Redesigning a nanobody against the lasso peptide biosynthesis B2 protein of Microbulbifer elongatus

The target is the lasso peptide biosynthesis B2 protein from the bacterium Microbulbifer elongatus; the chain used here may be one domain of it. Proteins of this family act as the protease that cuts the leader from a lasso peptide precursor.

Target sequence: MTWLRDGQPRGRPQFKIVDIYRFFVSVGYAVLSKRLLHFRKIVSLADKSRKSAPPAGSVSIESLAALVRIFDWLRPFAFKKTDECFLYCWALSRFLGKYGIYPSWVFAVQEQPFAAHCWLQHESYVLTDIPFNLRRMTPILVI

The binder is a nanobody, a single antibody domain of 113 residues that reaches its target mainly through three loops, CDR1, CDR2 and CDR3. Residues are numbered sequentially along each chain, not by an antibody scheme.

Starting nanobody: DVQLQASGGGSVQAGGSLRLSCVASQNILNFIYLGWYRQVPGSQRERVALIFIDTPRYAGSVEGRFTISRDNAKNSIYLQMNNLKPEDSAVYYCRAASKESYWGQGTQVTVSS

Structure prediction before any mutation:
């Protein structure tokens, strides 16, 4: 597994007004749905959305990395706790869906010490985490 | 503080069945991870079955024979064990976890040849 953002430029990414709009619509939906729905329903909605997505064409890794960089730059303005992996993955999945991109949502556990974590992944690229930090995680659900 | 009370263990002949129960002191829907583990004296505790969110998973040695389930109204987690073998003999522990992990006190299962 490779970190998608490994070696990416630091600083402010280039983005259009539509990217800002799509970011806030996606985060607004994610936050609201997390408040109104049980996390089990959100997982079900994510799974159904991915399964009903049109077959993805070739996804440029450069384009994907650019979008994730935009999301991460804007994210601190919307929610402050970066240790909420569920909300982060849900919001980012909604954002990437606006661009027709539907990465896998991986849920995993670690036994010692016990921890549960989730991340988004496209092929061998991890979008949300440095892969070394996931080395002790055992995937148990992929949607 | 969460308390888990395990029960339903006992002695059975090989090929028999048992159903283990585990009652939680709070809403089990609050936990993303619900599981059953077992331990033979002198060995490490091993995972037998789990529900992650709503998805069950099983150790290869018990797949097809054991079924994990839950009853949200009774705050209970179950392990239906069918076609039991002598190697299934162990103390069985339930587990509920999210950020914190909680264990039941264990229930003995003994399978005779």
């Amino acid at each position: 597994m490779t970190w998608l953002r490994d070696g990416q430029p630091r600083g402010r990414p280039q983005f259009k007004i539509v990217d800002i709009y799509r970011f806030f619509v996606s985060v607004g939906y994610a936050v609201l749905s997390k408040r109104l729905l049980h996390f089990r329903k959100i997982v079900s909605l994510a799974d159904k959305s991915r399964k009903s997505a049109p077959p993805a064409g070739s996804v440029s890794i450069e384009s994907l990395a650019a979008l994730v960089r935009i999301f991460d730059w804007l994210r601190p303005f919307a929610f402050k706790k970066t240790d909420e992996c569920f909300l982060y993955c849900w919001a980012l999945s909604r954002f990437l869906g606006k661009y027709g991109i539907y990465p896998s949502w991986v849920f995993a556990v670690q036994e010692q010490p016990f921890a549960a974590h989730c991340w988004l992944q496209h092929e061998s690229y991890v979008l949300t985490d440095i892969p070394f930090n996931l080395r002790r995680m055992t995937p148990i659900l992929v949607i | 503080d969460v308390q888990l009370q395990a029960s339903g263990g006992g002695s059975v002949q090989a090929g028999g069945s048992l159903r283990l129960s585990c009652v939680a002191s709070q809403n089990i829907l609050n936990f993303i991870y619900l599981g059953w583990y077992r331990q033979v004296p002198g060995s490490q505790r091993e995972r037998v079955a789990l529900i992650f969110i709503d998805t069950p998973r099983y150790a290869g040695s018990v797949e097809g024979r054991f079924t994990i389930s839950r009853d949200n109204a009774k705050n209970s987690i179950y392990l239906q064990m069918n076609n039991l073998k002598p190697e299934d003999s162990a103390v069985y522990y339930c587990r509920a976890a999210s950020k914190e992990s909680y264990w039941g006190q264990g229930t003995q299962v003994t399978v005779s040849s």

The site on the target has three parts. A helical stretch with its adjoining loop offers His38, Phe39, Arg40, Val43 and Ser44. Strands supply a greasy surface of Phe107, Ala108, Val109, Ala116, Ile140 and Leu141. A loop adds Glu111, which is acidic, and Phe114, which is aromatic.

The starting nanobody covers all three. In CDR2, Phe52 packs against target Phe107, Val109, Ile140 and Leu141, while Ile53 and Asp54 meet Phe39 and Arg40. In CDR1, Ile32 lies on Phe39, and Tyr33 on Val109 and Phe114. Binder Arg47, in the framework, and Arg95, in CDR3, form salt bridges with target Glu111. A structure prediction model produced every pose and every binding outcome described here; none has been measured.

The first mutant carries Phe52Trp, at the center of CDR2, where the phenylalanine packs on the strand residues Phe107, Val109, Ile140 and Leu141. With Phe52Trp in place, the target is predicted to be engaged far worse than by the running best, which remains the starting design. The model settles on no trustworthy pose, so there are no new contacts to read. Tryptophan is larger than phenylalanine, and the likely reason is that this greasy surface has no room for the extra bulk.

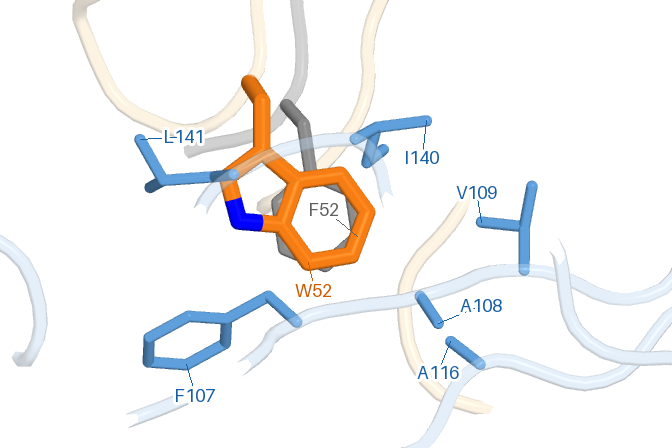
Close-up of Phe52Trp, with the old side chain in gray, the new one in orange and target residues Phe107, Ala108, Val109, Ala116, Ile140 and Leu141 in blue. Each close-up shows one of several predicted models, with close polar atoms joined by dashes; the text goes by what most predictions agree on, which may be fewer bonds.

The next mutant combines Leu29Ile + Ile32Leu + Ile53Val + Ser98Leu. Leu29 packs on target Arg40 and bonds to it through its backbone, Ile32 packs on Phe39, Ile53 packs on Phe39 and Arg40 with a backbone hydrogen bond to Arg40, and Ser98 in CDR3 only grazes Phe114. It is through Leu29Ile + Ile32Leu + Ile53Val + Ser98Leu that the binder is modified, and its predicted affinity for the target falls steeply. The starting design stays in place. Again no pose can be relied on, and with four mutations made together the loss cannot be assigned to any one of them.

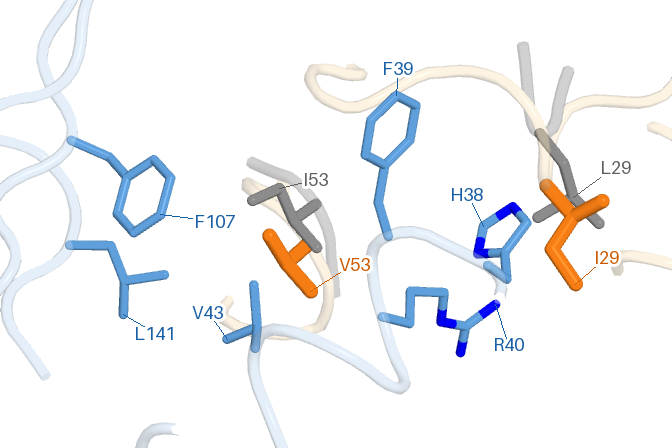
Close-up of Ile53Val and Leu29Ile, with target residues His38, Phe39, Arg40, Val43, Phe107 and Leu141.

Ile53Thr changes one CDR2 residue alone, the isoleucine that packs on target Phe39 and Arg40 and holds Arg40 with a backbone hydrogen bond. Predicted affinity after Ile53Thr stands far below that of the running best, and the mutation is dropped. The model offers no dependable pose. Threonine is smaller and more polar than isoleucine, so a loss of greasy contact with Phe39 is a reasonable inference.

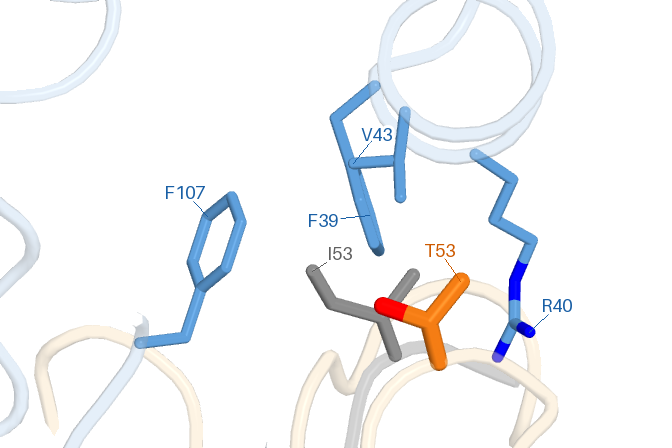
Close-up of Ile53Thr, with target residues Phe39, Arg40, Val43 and Phe107.

Three neighbors in CDR1 change together in Phe31Trp + Ile32Val + Tyr33His. Phe31 lightly touches target Phe39 and Arg40, Ile32 packs on Phe39, and Tyr33 packs on Val109 and Phe114. Phe31Trp + Ile32Val + Tyr33His leaves the binder a much weaker one by prediction, and the starting design is kept. No clear pose emerges, and the trial cannot say which of the three mutations does the damage.

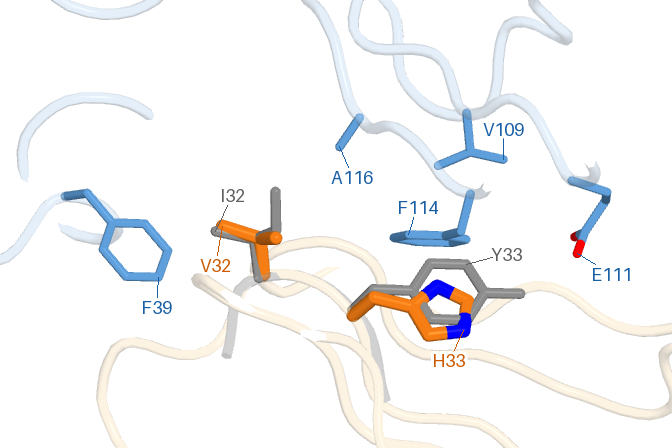
Close-up of Tyr33His and Ile32Val, with the mutant laid onto the earlier design's pose and target residues Phe39, Val109, Glu111, Phe114 and Ala116.

Pro56Thr lies in CDR2 at a position where the proline makes no steady contact with the target. If Pro56Thr is engineered into this binder, the target is expected to find it a tighter partner. The mutation is carried forward, and the running best now has Thr56. The threonine makes no steady contact either, so the interface does not explain the gain.

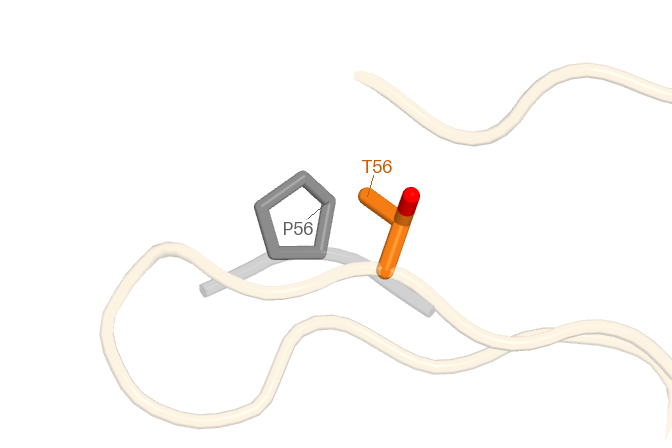
Close-up of Pro56Thr, where no target residue is close enough to be drawn.

Asp54Thr is also in CDR2, where the aspartate forms a salt bridge with target Arg40. Swapped into the running best, the Asp54Thr change is predicted to boost binding to the target, and it too is carried forward. Thr54 gives up the salt bridge and packs on Arg40 and Val43. Nearby, Phe52 gains Ala108 and Ala116 but loses Leu141, which Ile53 now reaches, and Leu29 no longer packs on Arg40. A small, uncharged side chain probably sits more easily beside Val43 than a charged one does.

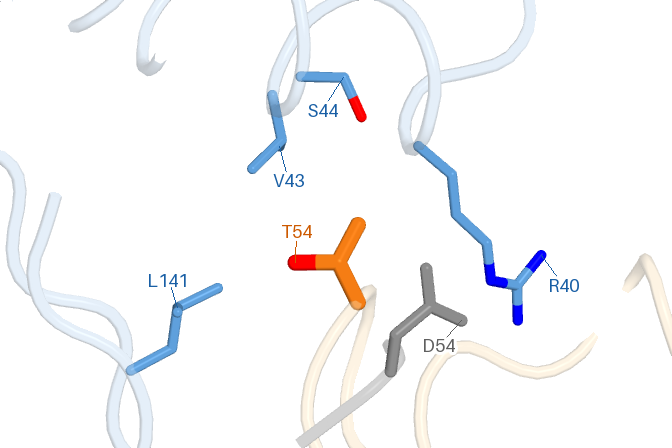
Close-up of Asp54Thr, with target residues Arg40, Val43, Ser44 and Leu141.

Ser98Arg places a long, positively charged side chain in CDR3, where the serine only grazes target Phe114. With Ser98Arg in place, the target is predicted to be engaged about as well as by the running best, which stays unchanged. Arg98 touches Phe114 as lightly as the serine did. Elsewhere, Leu29 gains a backbone hydrogen bond to Arg40, the side chain of Arg95 gains one to the backbone of Glu111, and Phe52 loses Ala116. A residue at the rim of the contact would be expected to matter little.

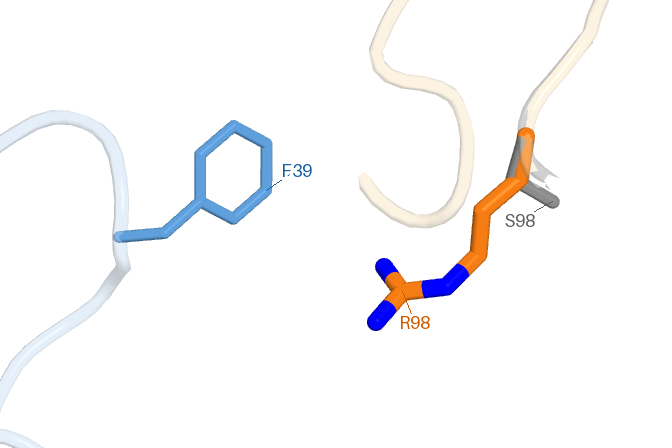
Close-up of Ser98Arg, with target residue Phe39.

Next come Ile53Leu + Thr54Asp + Arg57Leu, all in CDR2. In the running best, Ile53 packs on target Phe39, Arg40, Val43, Phe107 and Leu141 and keeps its backbone bond to Arg40; Thr54 packs on Arg40 and Val43; and the side chain of Arg57 bonds to the backbone of Ile140. It is through Ile53Leu + Thr54Asp + Arg57Leu that the binder is modified, and its predicted affinity for the target falls sharply, so the mutant is set aside. Leu53 loses its packing on Arg40 and Phe107, Asp54 restores the salt bridge with Arg40, and Leu57 packs on Ile140. Phe52 also loses both alanines. The restored salt bridge evidently does not make up for the rest, though the three mutations cannot be separated.

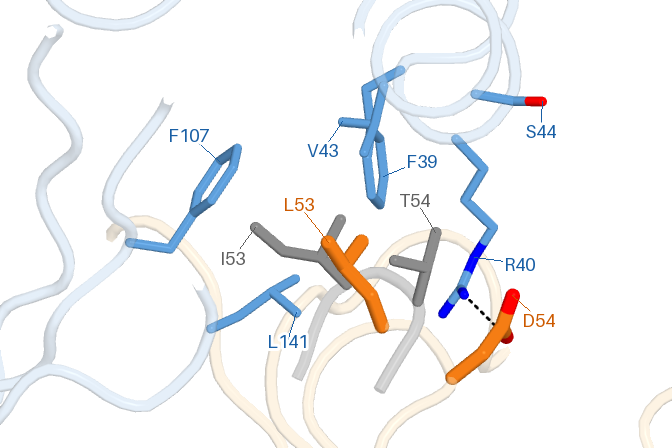
Close-up of Ile53Leu and Thr54Asp, with target residues Phe39, Arg40, Val43, Ser44, Phe107 and Leu141.

A related mutant carries Phe31Met + Ile53Leu + Thr54Asp + Thr56Ile. Phe31 holds target Arg40 by a backbone hydrogen bond, Ile53 and Thr54 have the contacts just described, and Thr56 has none that are steady. Predicted affinity after Phe31Met + Ile53Leu + Thr54Asp + Thr56Ile stands far below that of the running best, which is retained. Met31 keeps the backbone bond, but Leu53 loses its own along with its packing on Phe107, Asp54 scarcely meets Arg40, and Ile56 touches nothing steadily. The weakened hold around Arg40 and Phe107 fits the result, without singling out one mutation.

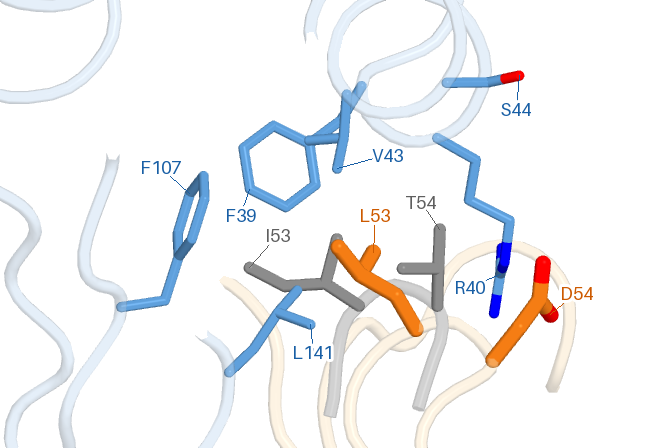
Close-up of Ile53Leu and Thr54Asp in this second combination, with target residues Phe39, Arg40, Val43, Ser44, Phe107 and Leu141.

Leu29Met exchanges one greasy CDR1 side chain for another, at a residue whose backbone bonds to target His38. Leu29Met leaves the binder about equally good by prediction, and the running best is not replaced. Met29 packs on His38 and has backbone hydrogen bonds to both His38 and Arg40. These added contacts bring no visible predicted gain, and the model does not show why.

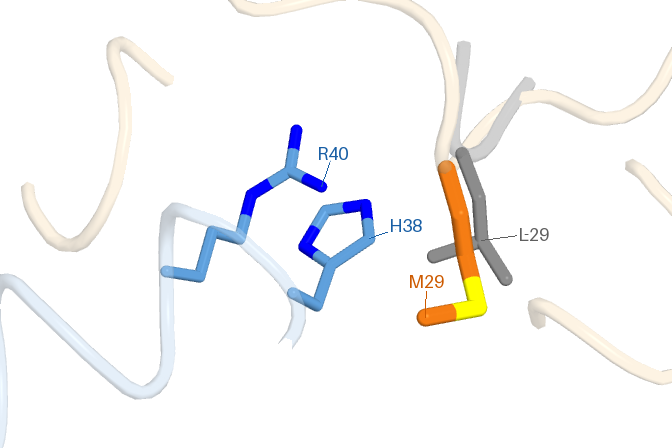
Close-up of Leu29Met, with target residues His38 and Arg40.

Leu50Met sits at the start of CDR2, where the leucine packs on target Ile140. If Leu50Met is engineered into this binder, the target is expected to find it a looser partner, and Leu50 is kept. Met50 still packs on Ile140, but Thr54 loses its packing on Arg40, and Thr55 trades Leu141 for Ile140. The longer, more flexible methionine may disturb its CDR2 neighbors.

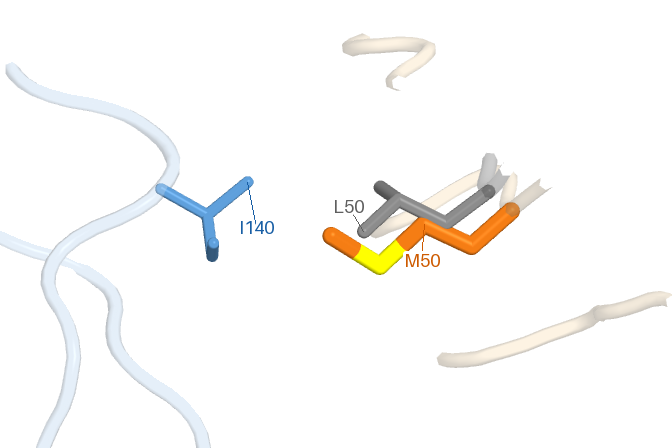
Close-up of Leu50Met, with target residue Ile140.

Tyr33Asn tests the CDR1 tyrosine by itself, the residue that packs on target Val109 and Phe114. Swapped into the running best, the Tyr33Asn change is predicted to impair binding to the target severely, and it is rejected. No credible pose is found. Asparagine is small and polar and has no aromatic ring, so it probably cannot replace the tyrosine's packing on these two residues.

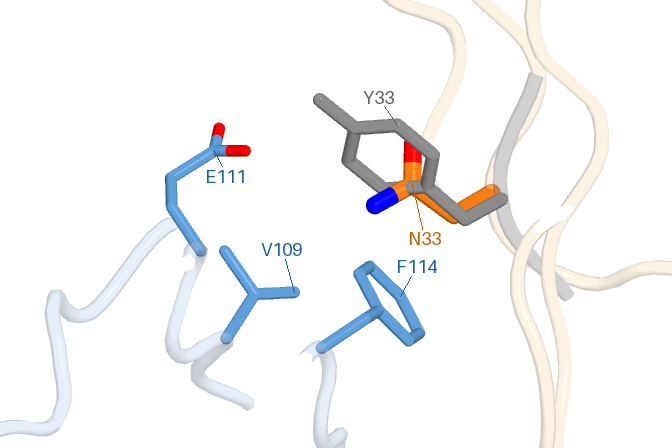
Close-up of Tyr33Asn, with the mutant laid onto the earlier design's pose and target residues Val109, Glu111 and Phe114.

The following mutant gathers Leu29Met + Leu50Ile + Ser98Arg + Glu100Asn. Leu29 bonds to target His38 through its backbone, Leu50 packs on Ile140, Ser98 grazes Phe114, and Glu100, in CDR3, has no steady contact. With Leu29Met + Leu50Ile + Ser98Arg + Glu100Asn in place, the target is predicted to be engaged better than by the running best, and all four mutations are carried forward. Met29 packs on His38 and has backbone bonds to His38 and Arg40, while Ile50 touches Ile140 only lightly. Tyr33 gains a hydrogen bond to Glu111, and the side chain of Arg95 gains one to that residue's backbone, though Arg95 no longer packs on Phe114 and Phe52 loses Ala116. Leu29Met and Ser98Arg each made little difference alone, so the gain may come from Leu50Ile, Glu100Asn or the combination.

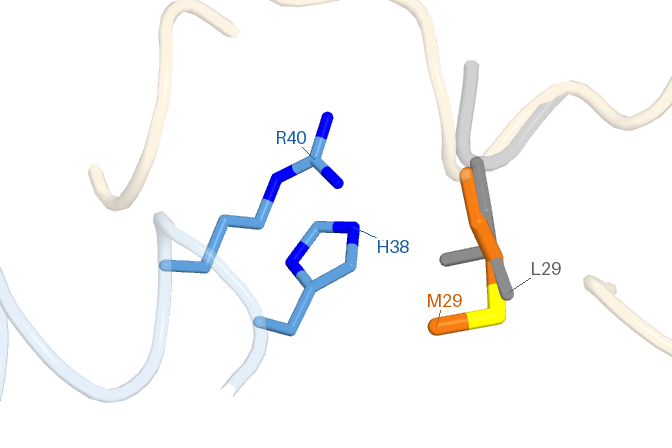
Close-up of Leu29Met within the four-mutation combination, with target residues His38 and Arg40.

Thr54Asp now stands alone, replacing the CDR2 threonine that packs on target Arg40 and Val43. It is through Thr54Asp that the binder is modified, and its predicted affinity for the target falls a long way; Thr54 stays. The whole pose shifts. The side chain of Asp54 bonds to the backbone of Phe39 and Arg40 and packs on both, and Met29 and Asn30 move to target Lys34. In exchange, Met29 loses its backbone bonds to His38 and Arg40, and Phe31 loses its bond to Arg40. The aspartate's new contacts seem to cost more than they bring.

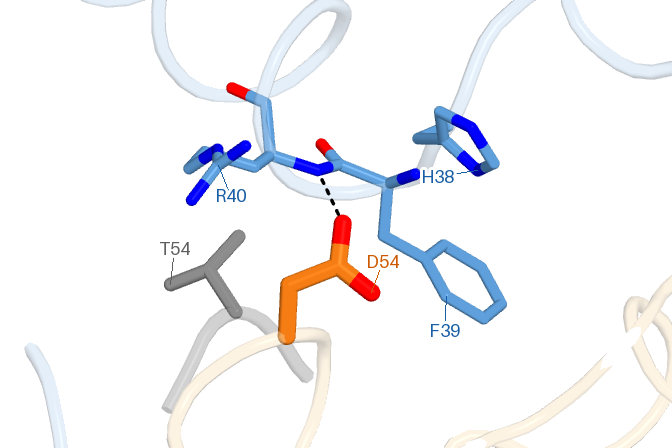
Close-up of Thr54Asp, with the old binder laid onto the new pose and target residues His38, Phe39 and Arg40.

Asn30Lys + Ile32Pro + Arg57Lys alters two CDR1 residues and one in CDR2. Asn30 lightly touches target Phe39, Ile32 packs on Phe39, and the side chain of Arg57 bonds to the backbone of Ile140. Predicted affinity after Asn30Lys + Ile32Pro + Arg57Lys stands above that of the running best, and all three mutations are carried forward. Lys30 still only brushes Phe39, Pro32 still packs on it, and Lys57 packs on Ile140 instead of bonding to its backbone. Arg95 loses its bond to the backbone of Glu111. These contacts do not account for the gain, and no single mutation can claim it.

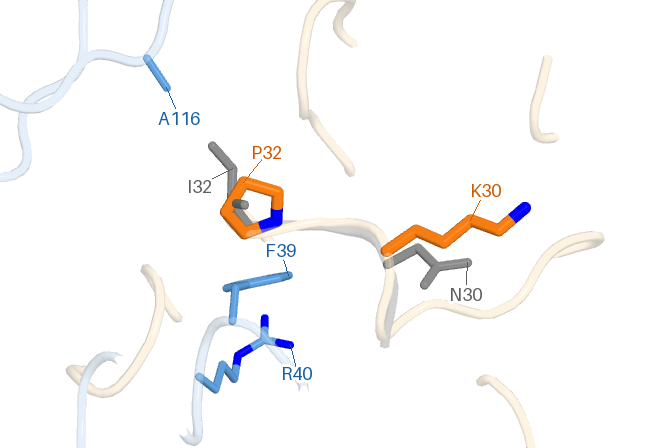
Close-up of Ile32Pro and Asn30Lys, with target residues Phe39, Arg40 and Ala116.

Another mutant joins Lys30Arg + Leu34Ile + Phe52Tyr. Lys30 brushes target Phe39, Leu34 in CDR1 lightly touches Arg40, and Phe52 packs on Phe107, Ala108, Val109 and Ile140. Lys30Arg + Leu34Ile + Phe52Tyr leaves the binder a far weaker one by prediction, and the running best stands. There is no reliable pose. Tyrosine would bring a polar hydroxyl to a greasy surface, which is a plausible cause, but the other two mutations cannot be excluded.

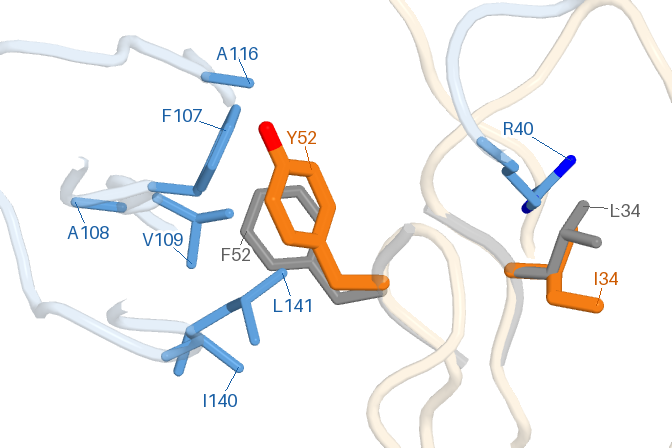
Close-up of Phe52Tyr and Leu34Ile, with the mutant laid onto the earlier design's pose and target residues Arg40, Phe107, Ala108, Val109, Ala116, Ile140 and Leu141.

The overall best is therefore the mutant that added Asn30Lys + Ile32Pro + Arg57Lys to the earlier gains. It differs from the start by those three plus Leu29Met, Leu50Ile, Asp54Thr, Pro56Thr, Ser98Arg and Glu100Asn, and is predicted to bind far better than the starting nanobody, in a pose the model holds with confidence.

Final nanobody: DVQLQASGGGSVQAGGSLRLSCVASQNIMKFPYLGWYRQVPGSQRERVAIIFITTTKYAGSVEGRFTISRDNAKNSIYLQMNNLKPEDSAVYYCRAARKNSYWGQGTQVTVSS

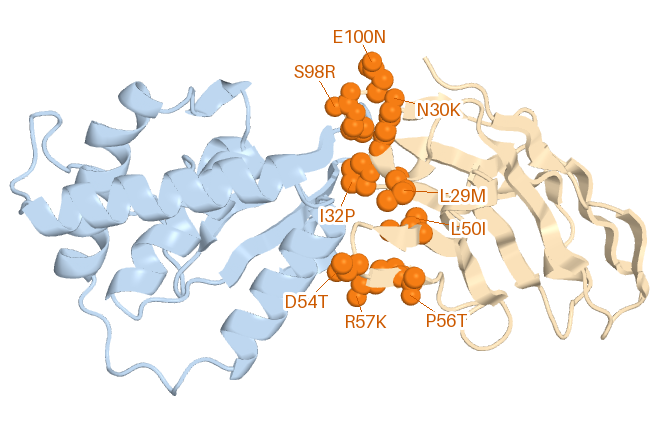
The whole final complex, with the target in pale blue, the binder in pale orange and the side chains that differ from the start shown as orange spheres.

What the predictions favor is a greasy CDR2 flanked by an aromatic residue and positive charge. Position 52 carries the strand surface and favors phenylalanine: tryptophan alone fails badly, and tyrosine fails in a combination. Position 53 favors isoleucine, against target Phe39, Val43, Phe107 and Leu141. Threonine there is clearly disfavored, while valine and leucine appear only in failed combinations and remain less certain. Position 54 favors small, uncharged threonine over aspartate, a preference seen in both directions, even though aspartate can pair with Arg40. A salt bridge on paper is thus no guarantee of a better binder here.

Position 33 needs an aromatic side chain for target Val109 and Phe114; asparagine alone is heavily penalized. At position 50, methionine is disfavored, while isoleucine is tolerated within a successful combination. Position 56 favors threonine over proline for reasons the contacts do not show. Leucine and methionine are nearly interchangeable at position 29, as are serine and arginine at 98. Proline at 32 and lysine at 30 and 57 come with a predicted gain, but only as a group. Arg47 and Arg95 keep their salt bridges with target Glu111 throughout the final design; neither was varied, so preserving them is sensible chemistry, not a tested lesson.